Nanobody mutations against an LC3C-like protein

A binder at this site on microtubule-associated protein 1 light chain 3 gamma-like (LC3C-like) faced mixed chemistry. A helix, a neighbouring strand and their loops placed hydrophobic side chains close to charged ones, and covering such a surface means displacing water from both.

Target sequence: MPPYEKSMEVMPFKQRKCLATRKDEVCTIRSKFPNKLPVIVERYLREKKLPLLDKSKFLVPNELTLGQFVSLLRSKIALEASQALYLLVSGKNMSCLSASMGEVYSQFRDPDGFLYMTYASQDMFG

Starting nanobody (VHH): DVQLQASGGGSVQAGGSLRLSCVASQNISSFLAVGWYRQVPGSQRERVALIDLYGTSYAGSVEGRFTISRDNAKNSIYLQMNNLKPEDSAVYYCRADNLLPYWGQGTQVTVSS

Here is the predicted structure of the unmutated complex.
Amino acid sequence: MPPYEKSMEVMPFKQRKCLATRKDEVCTIRSKFPNKLPVIVERYLREKKLPLLDKSKFLVPNELTLGQFVSLLRSKIALEASQALYLLVSGKNMSCLSASMGEVYSQFRDPDGFLYMTYASQDMFG
Amino acid sequence: DVQLQASGGGSVQAGGSLRLSCVASQNISSFLAVGWYRQVPGSQRERVALIDLYGTSYAGSVEGRFTISRDNAKNSIYLQMNNLKPEDSAVYYCRADNLLPYWGQGTQVTVSS
Repeated sequence: MPPYEKSMEVMPFKQRKCLATRKDEVCTIRSKFPNKLPVIVERYLREKKLPLLDKSKFLVPNELTLGQFVSLLRSKIALEASQALYLLVSGKNMSCLSASMGEVYSQFRDPDGFLYMTYASQDMFG
Repeated sequence: DVQLQASGGGSVQAGGSLRLSCVASQNISSFLAVGWYRQVPGSQRERVALIDLYGTSYAGSVEGRFTISRDNAKNSIYLQMNNLKPEDSAVYYCRADNLLPYWGQGTQVTVSS
């Protein structure tokens, strides 16, 4: 158990913060950064190969493509081109890399206003 | 294809400083992210420092001691390493990201106790 090597955000964001707090955070973010999308990215709970991100909260430009966002995440955890990373929303693998993050947010945002994504080294269906 | 040339490694005693440089063959402002990574034999490469659209970020083990910077006019990325520890000994790589990662060749940093 090397706790200092793990992200400080080991508990899921929804379990660390109540609904009212999460809504207030989104309201503040949207007020200060109207062209940015509040996104929570977390490692799949049972993932064993991929490292934790340093932070789970991201303010993502509306125009950024899903593929560009995946590339930014890969850079943050130092993945080689040969290493797989899947992004999941509501259990669904997000495979349309040309979609804008604005389109993804619009379709999949949580009622609290955050878009929640999970990353894993394996497709959850296979 | 993107070419990255890293330099500035060497041997230094604990507590010392080194500055790594990386020169890119194309405009570094065109990348989604630029950064420094390191590898100890037998381990995977780990992120040391990164500049992206979210600003700068550091591995916890180097925060407060290392500073990443860039100079767009010189097409260069730097890593200032202060208060070096033996645990910092590794091969250091610069990397630039767009949709694919591009690596520089490594530069060895050796910190003796």

All structures and shifts in binding came from computation, not experiment. Residues are numbered sequentially along each chain, without an antibody scheme. Each variant was built on and compared with the baseline, the best design up to that point.

Y54G removed a CDR2 ring that lay against target F58 and K76. The variant scored far below the starting design. It had no reliable modelled pose, which suggested that the interface depended on side-chain bulk here.

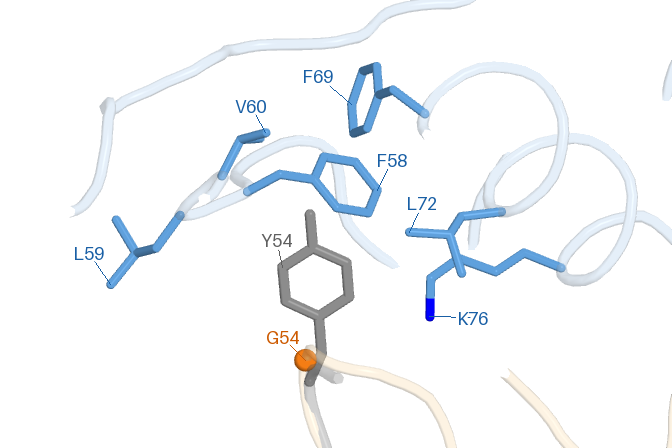
Y54G laid onto the baseline pose near target F58 and K76, with the old side chain gray, the new one orange and target residues blue. In every panel, a dashed line is a polar contact in that particular model; the text follows the consensus of the predictions, so the two can differ.

D97F replaced a CDR3 aspartate that rested on target S75. The ranking hardly moved, and the mutation was not kept. Phenylalanine also met S75, so the charge seemed dispensable, although some contacts elsewhere disappeared, including the hydrogen bond from binder W103 to target E80.

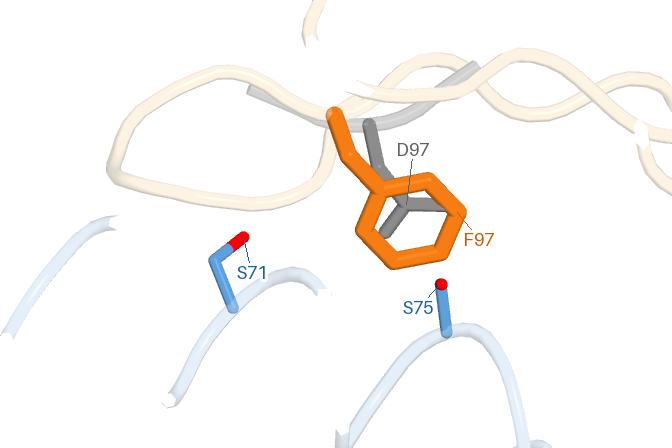
D97F beside target S71 and S75.

Y54I exchanged the tyrosine touching target F58 and K76 for a branched aliphatic residue. It ranked better and became the baseline. Isoleucine reached target F69 and L72, probably suiting these nonpolar helix residues better than a ring bearing a hydroxyl. Binder D52 also gained contact with target L72, while binder L53 lost it.

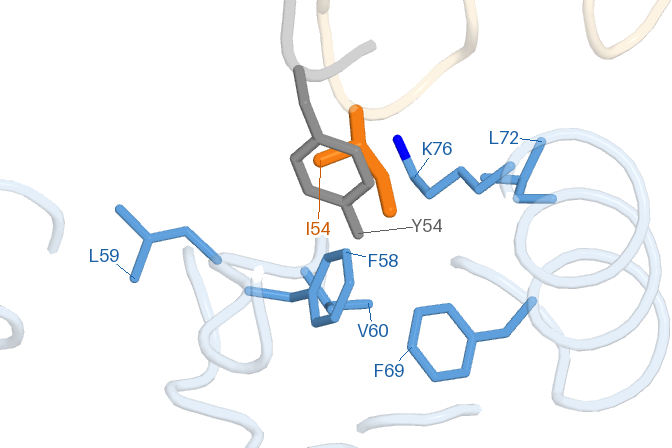
Y54I among target F58, F69, L72 and K76.

L53I, R95T and D97F came together. In CDR2, L53 touched target L64; in CDR3, R95 lay against target A78 and hydrogen-bonded to the L79 backbone, while D97 grazed target S75. The combination was expected to hurt badly, and no dependable complex emerged. Loss of the arginine's hydrogen bond was a plausible cause, but the three effects could not be separated.

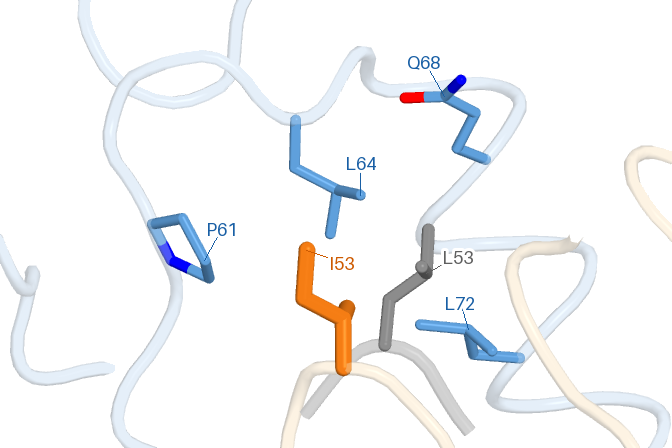
L53I near target P61, L64, Q68 and L72.

Another variant combined I28V, L50N and L53I. CDR1 residue I28 had no persistent target contact, while in CDR2, L50 leaned on target S75 and K76, and L53 on target L64. This set scored above the baseline, and all three mutations were carried forward. V28 still lacked a steady partner, N50 only brushed target S75 and K76, and I53 met target P61. These contacts did not explain the gain or single out one mutation.

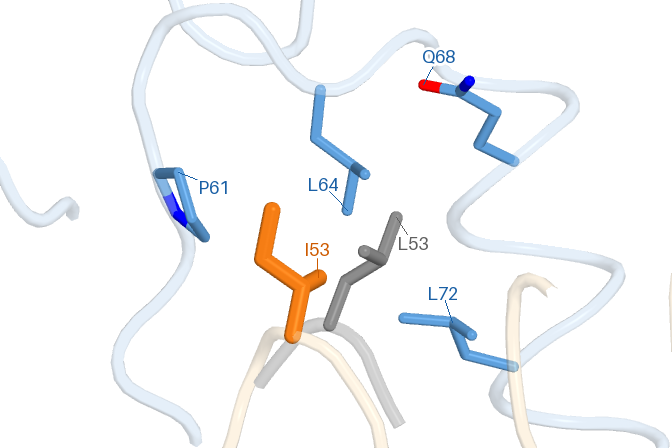
L53I with target P61, L64, Q68 and L72.

In CDR1, L32I moved the branch point of a side chain that touched target Q68. The variant ranked about level, so leucine stayed. Isoleucine contacted target Q68 and L72, binder I53 reached target L64, and binder S57 hydrogen-bonded to target K76. Either isomer apparently fitted, and the added contacts brought no clear predicted benefit.

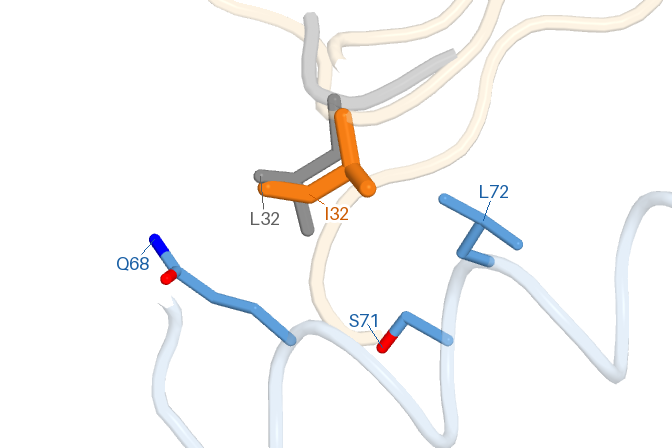
L32I beside target Q68, S71 and L72.

R95Y put an aromatic ring in place of the CDR3 arginine that met target A78 and hydrogen-bonded to the L79 backbone. It ranked far worse, and the nanobody could not be placed with confidence. Tyrosine probably could not reproduce the flexible reach that let arginine donate a hydrogen bond to the backbone.

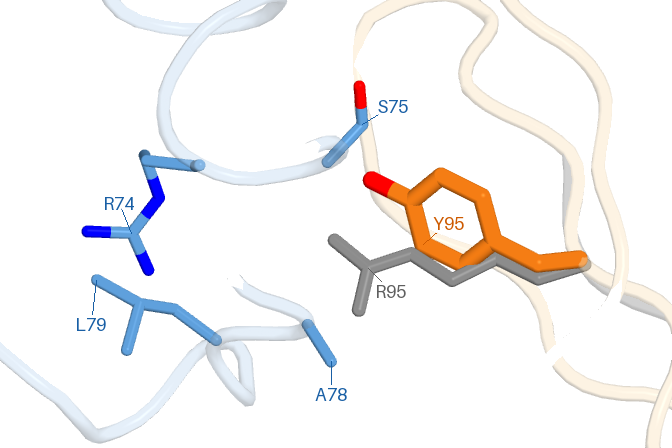
R95Y laid onto the baseline pose near target A78 and L79.

D97S shortened and neutralized the CDR3 residue that grazed target S75. The variant scored far below the baseline. Serine lightly touched target S71 and S75, and binder R95 shifted its packing from target A78 to S75. Since phenylalanine had been tolerated on the starting design, lost bulk beside the arginine was a likelier explanation than lost charge alone.

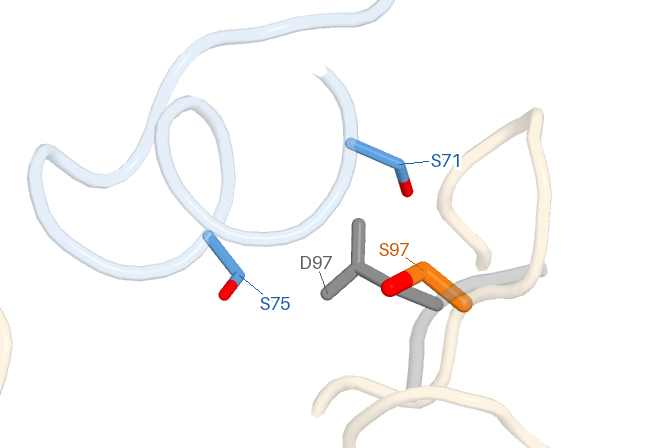
D97S next to target S71 and S75.

L32F enlarged the CDR1 leucine resting on target Q68. This mutation was expected to hurt severely and gave no trustworthy pose. A rigid ring may have been too large for a space that accepted leucine or isoleucine.

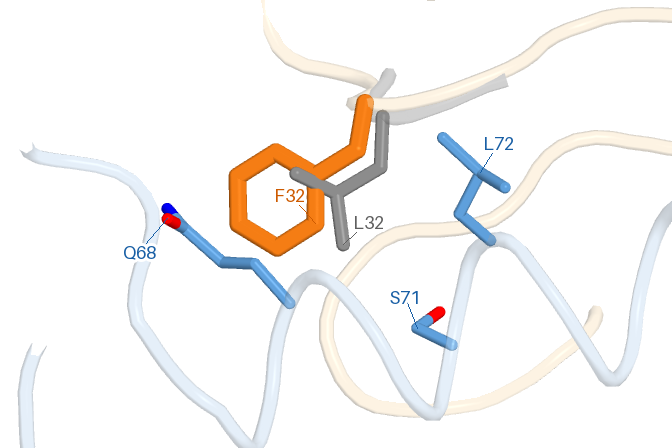
L32F near target Q68, S71 and L72.

D52F replaced the CDR2 aspartate that lay against target L72 and formed a salt bridge with target K76. The result ranked far worse, with no settled binding geometry. Phenylalanine presumably deprived the lysine of a charged partner while adding bulk beside it.

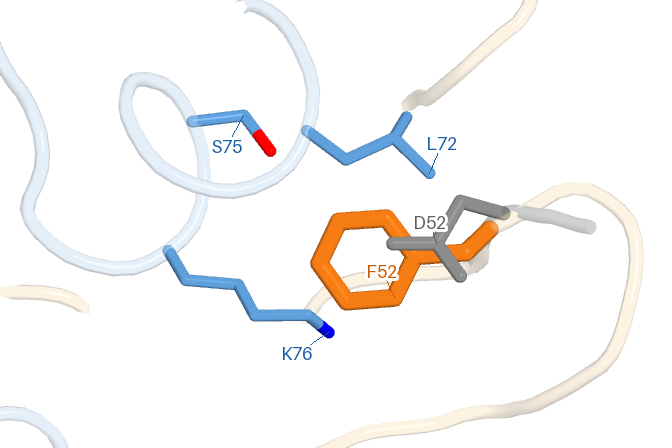
D52F laid onto the baseline pose near target L72, S75 and K76.

L32N swapped the leucine against target Q68 for a polar amide of similar size. It scored far below the baseline. Asparagine only skimmed target Q68 and S71, although binder I53 gained contact with target L64. Size alone therefore seemed insufficient at this position without a nonpolar surface.

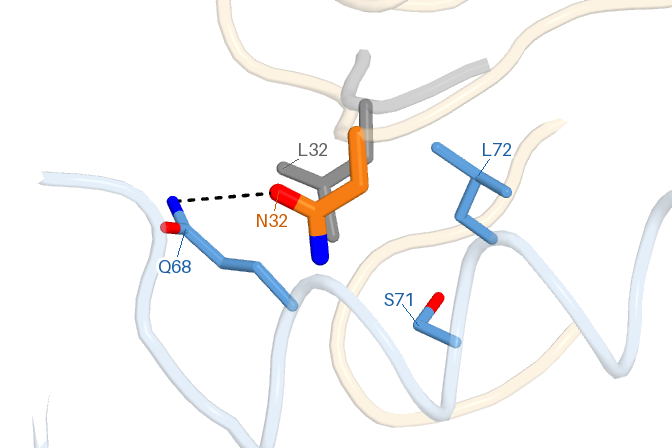
L32N beside target Q68, S71 and L72.

With L32H, an imidazole took the place of the same leucine on target Q68. The variant ranked worse. Histidine made only glancing contact with target S71, and a new hydrogen bond from binder S57 to target K76 did not compensate. The flat, polar ring was probably a poor substitute for aliphatic packing.

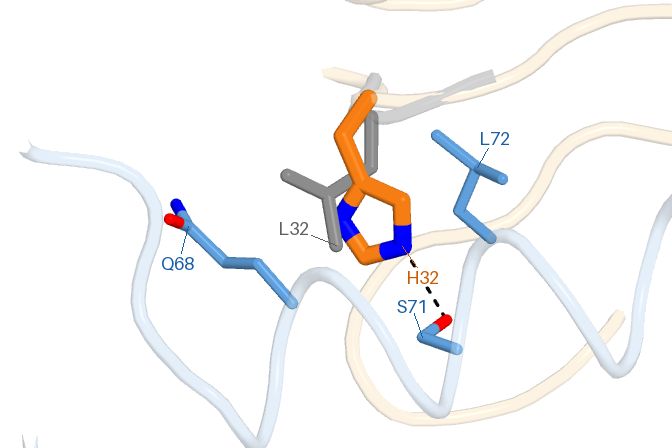
L32H with target Q68, S71 and L72.

D52K, S57A and L100I were introduced at once. Binder D52 touched target L72 and paired with K76, CDR2 residue S57 brushed that lysine, and CDR3 residue L100 brushed target A81. Together they were expected to hurt greatly, and the pose was uncertain. Repulsion between the new lysine and target K76 was a reasonable suspect, though none of these mutations was tested alone.

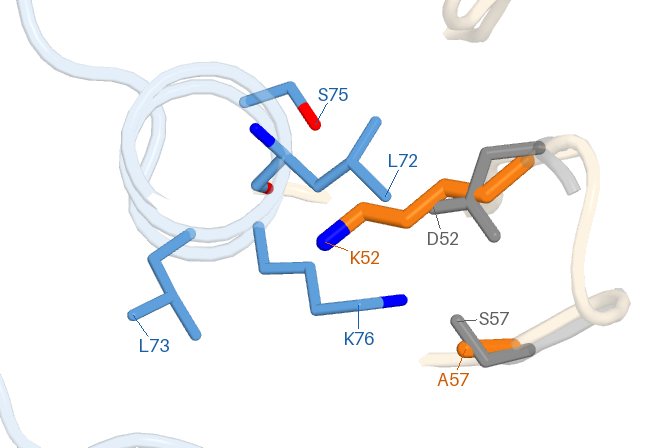
D52K and S57A laid onto the baseline pose near target L72, S75 and K76.

P101K changed the CDR3 proline that sat against target A81. This variant ranked far worse and yielded no credible complex. A flexible, charged lysine may have cost both a compact contact and the backbone restraint that shaped the loop.

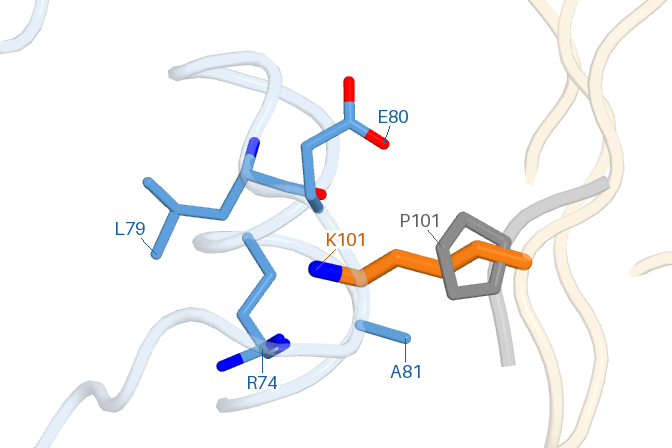
P101K laid onto the baseline pose near target R74, E80 and A81.

I54L, S57Y and R95Y spanned CDR2 and CDR3. Binder I54 had contacted target F69 and L72, S57 had grazed target K76, and R95 had engaged target A78 and the L79 backbone. The set scored far below the baseline, without a reliable pose. R95Y had been very unfavorable alone, so little could be inferred about the other two.

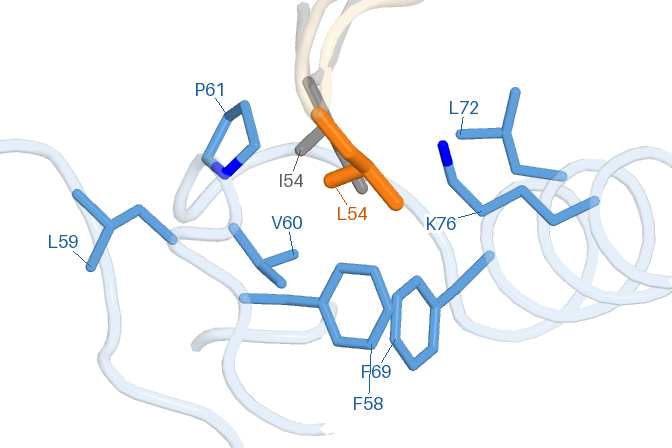
I54L among target F58, V60, F69 and L72.

D52I placed an aliphatic side chain where aspartate touched target L72 and paired with K76. It was expected to hurt substantially, and the modelled placement was unreliable. Taken with D52F, this suggested that hydrophobic surface could not stand in for the salt bridge.

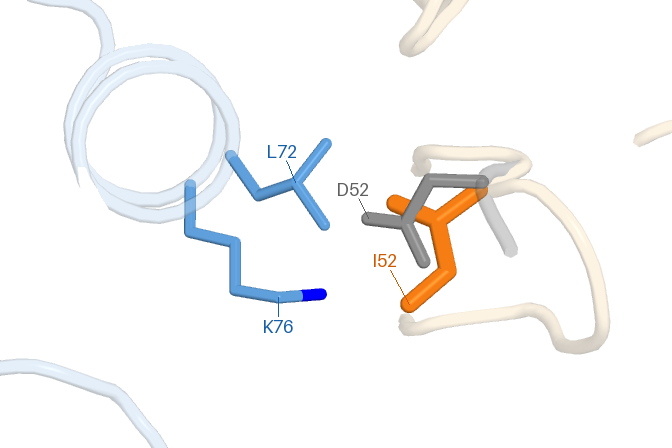
D52I laid onto the baseline pose beside target L72 and K76.

I54V trimmed one carbon from the CDR2 isoleucine lying on target F69 and L72. The variant ranked far worse, leaving no well-defined complex. Valine was probably too short to fill this hydrophobic patch, consistent with the glycine result.

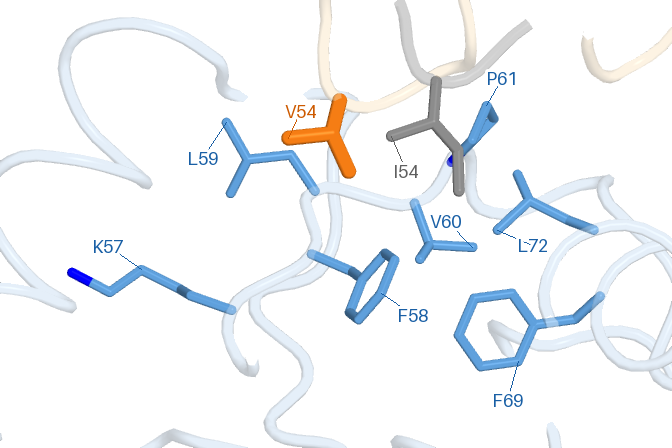
I54V near target F58, V60, F69 and L72.

I54F substituted an aromatic ring for that isoleucine on target F69 and L72. It scored above the baseline and was kept. Phenylalanine retained both contacts and added target F58, V60 and K76. Binder L32 and I53 gained target L72, and I53 also reached target L64, while binder R95 lost its packing on target A78. The ring likely bridged strand and helix without needing to accommodate tyrosine's hydroxyl.

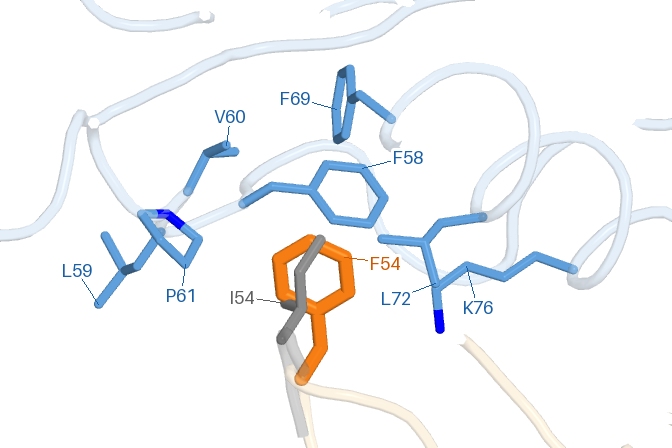
I54F among target F58, V60, F69, L72 and K76.

The best design overall carried I28V, L50N, L53I and Y54F relative to the start. It ranked far better than the starting nanobody, and its interface was predicted with confidence.

Final sequence: DVQLQASGGGSVQAGGSLRLSCVASQNVSSFLAVGWYRQVPGSQRERVANIDIFGTSYAGSVEGRFTISRDNAKNSIYLQMNNLKPEDSAVYYCRADNLLPYWGQGTQVTVSS

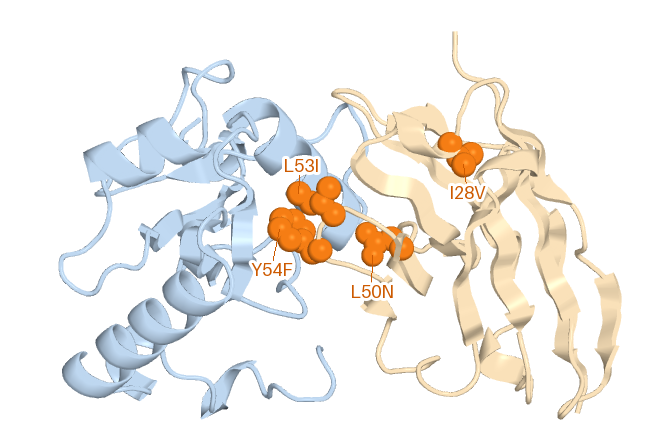
The final complex, with the target pale blue, the binder pale orange and side chains that differ from the start as orange spheres.

The predictions favored a large hydrophobic residue at binder position 54, with phenylalanine the best tried, set between target F58 and V60 on the strand and F69 and L72 on the helix. Aliphatic residues completed this patch: leucine or isoleucine at binder position 32, and isoleucine at 53, although the latter's contribution was never isolated.

Around that patch, they favored keeping binder D52 paired with target K76, R95 bonded to the target L79 backbone, and P101 against target A81. The final model also had salt bridges from framework R45 and R47 to target E80 and D54, respectively, and hydrogen bonds from binder Y37, N98, L99 and W103, none of them tested by mutation. The predictions argued against small residues at binder position 54, polar or aromatic residues at 32, hydrophobic replacements at 52, tyrosine at 95, serine at 97 and lysine at 101.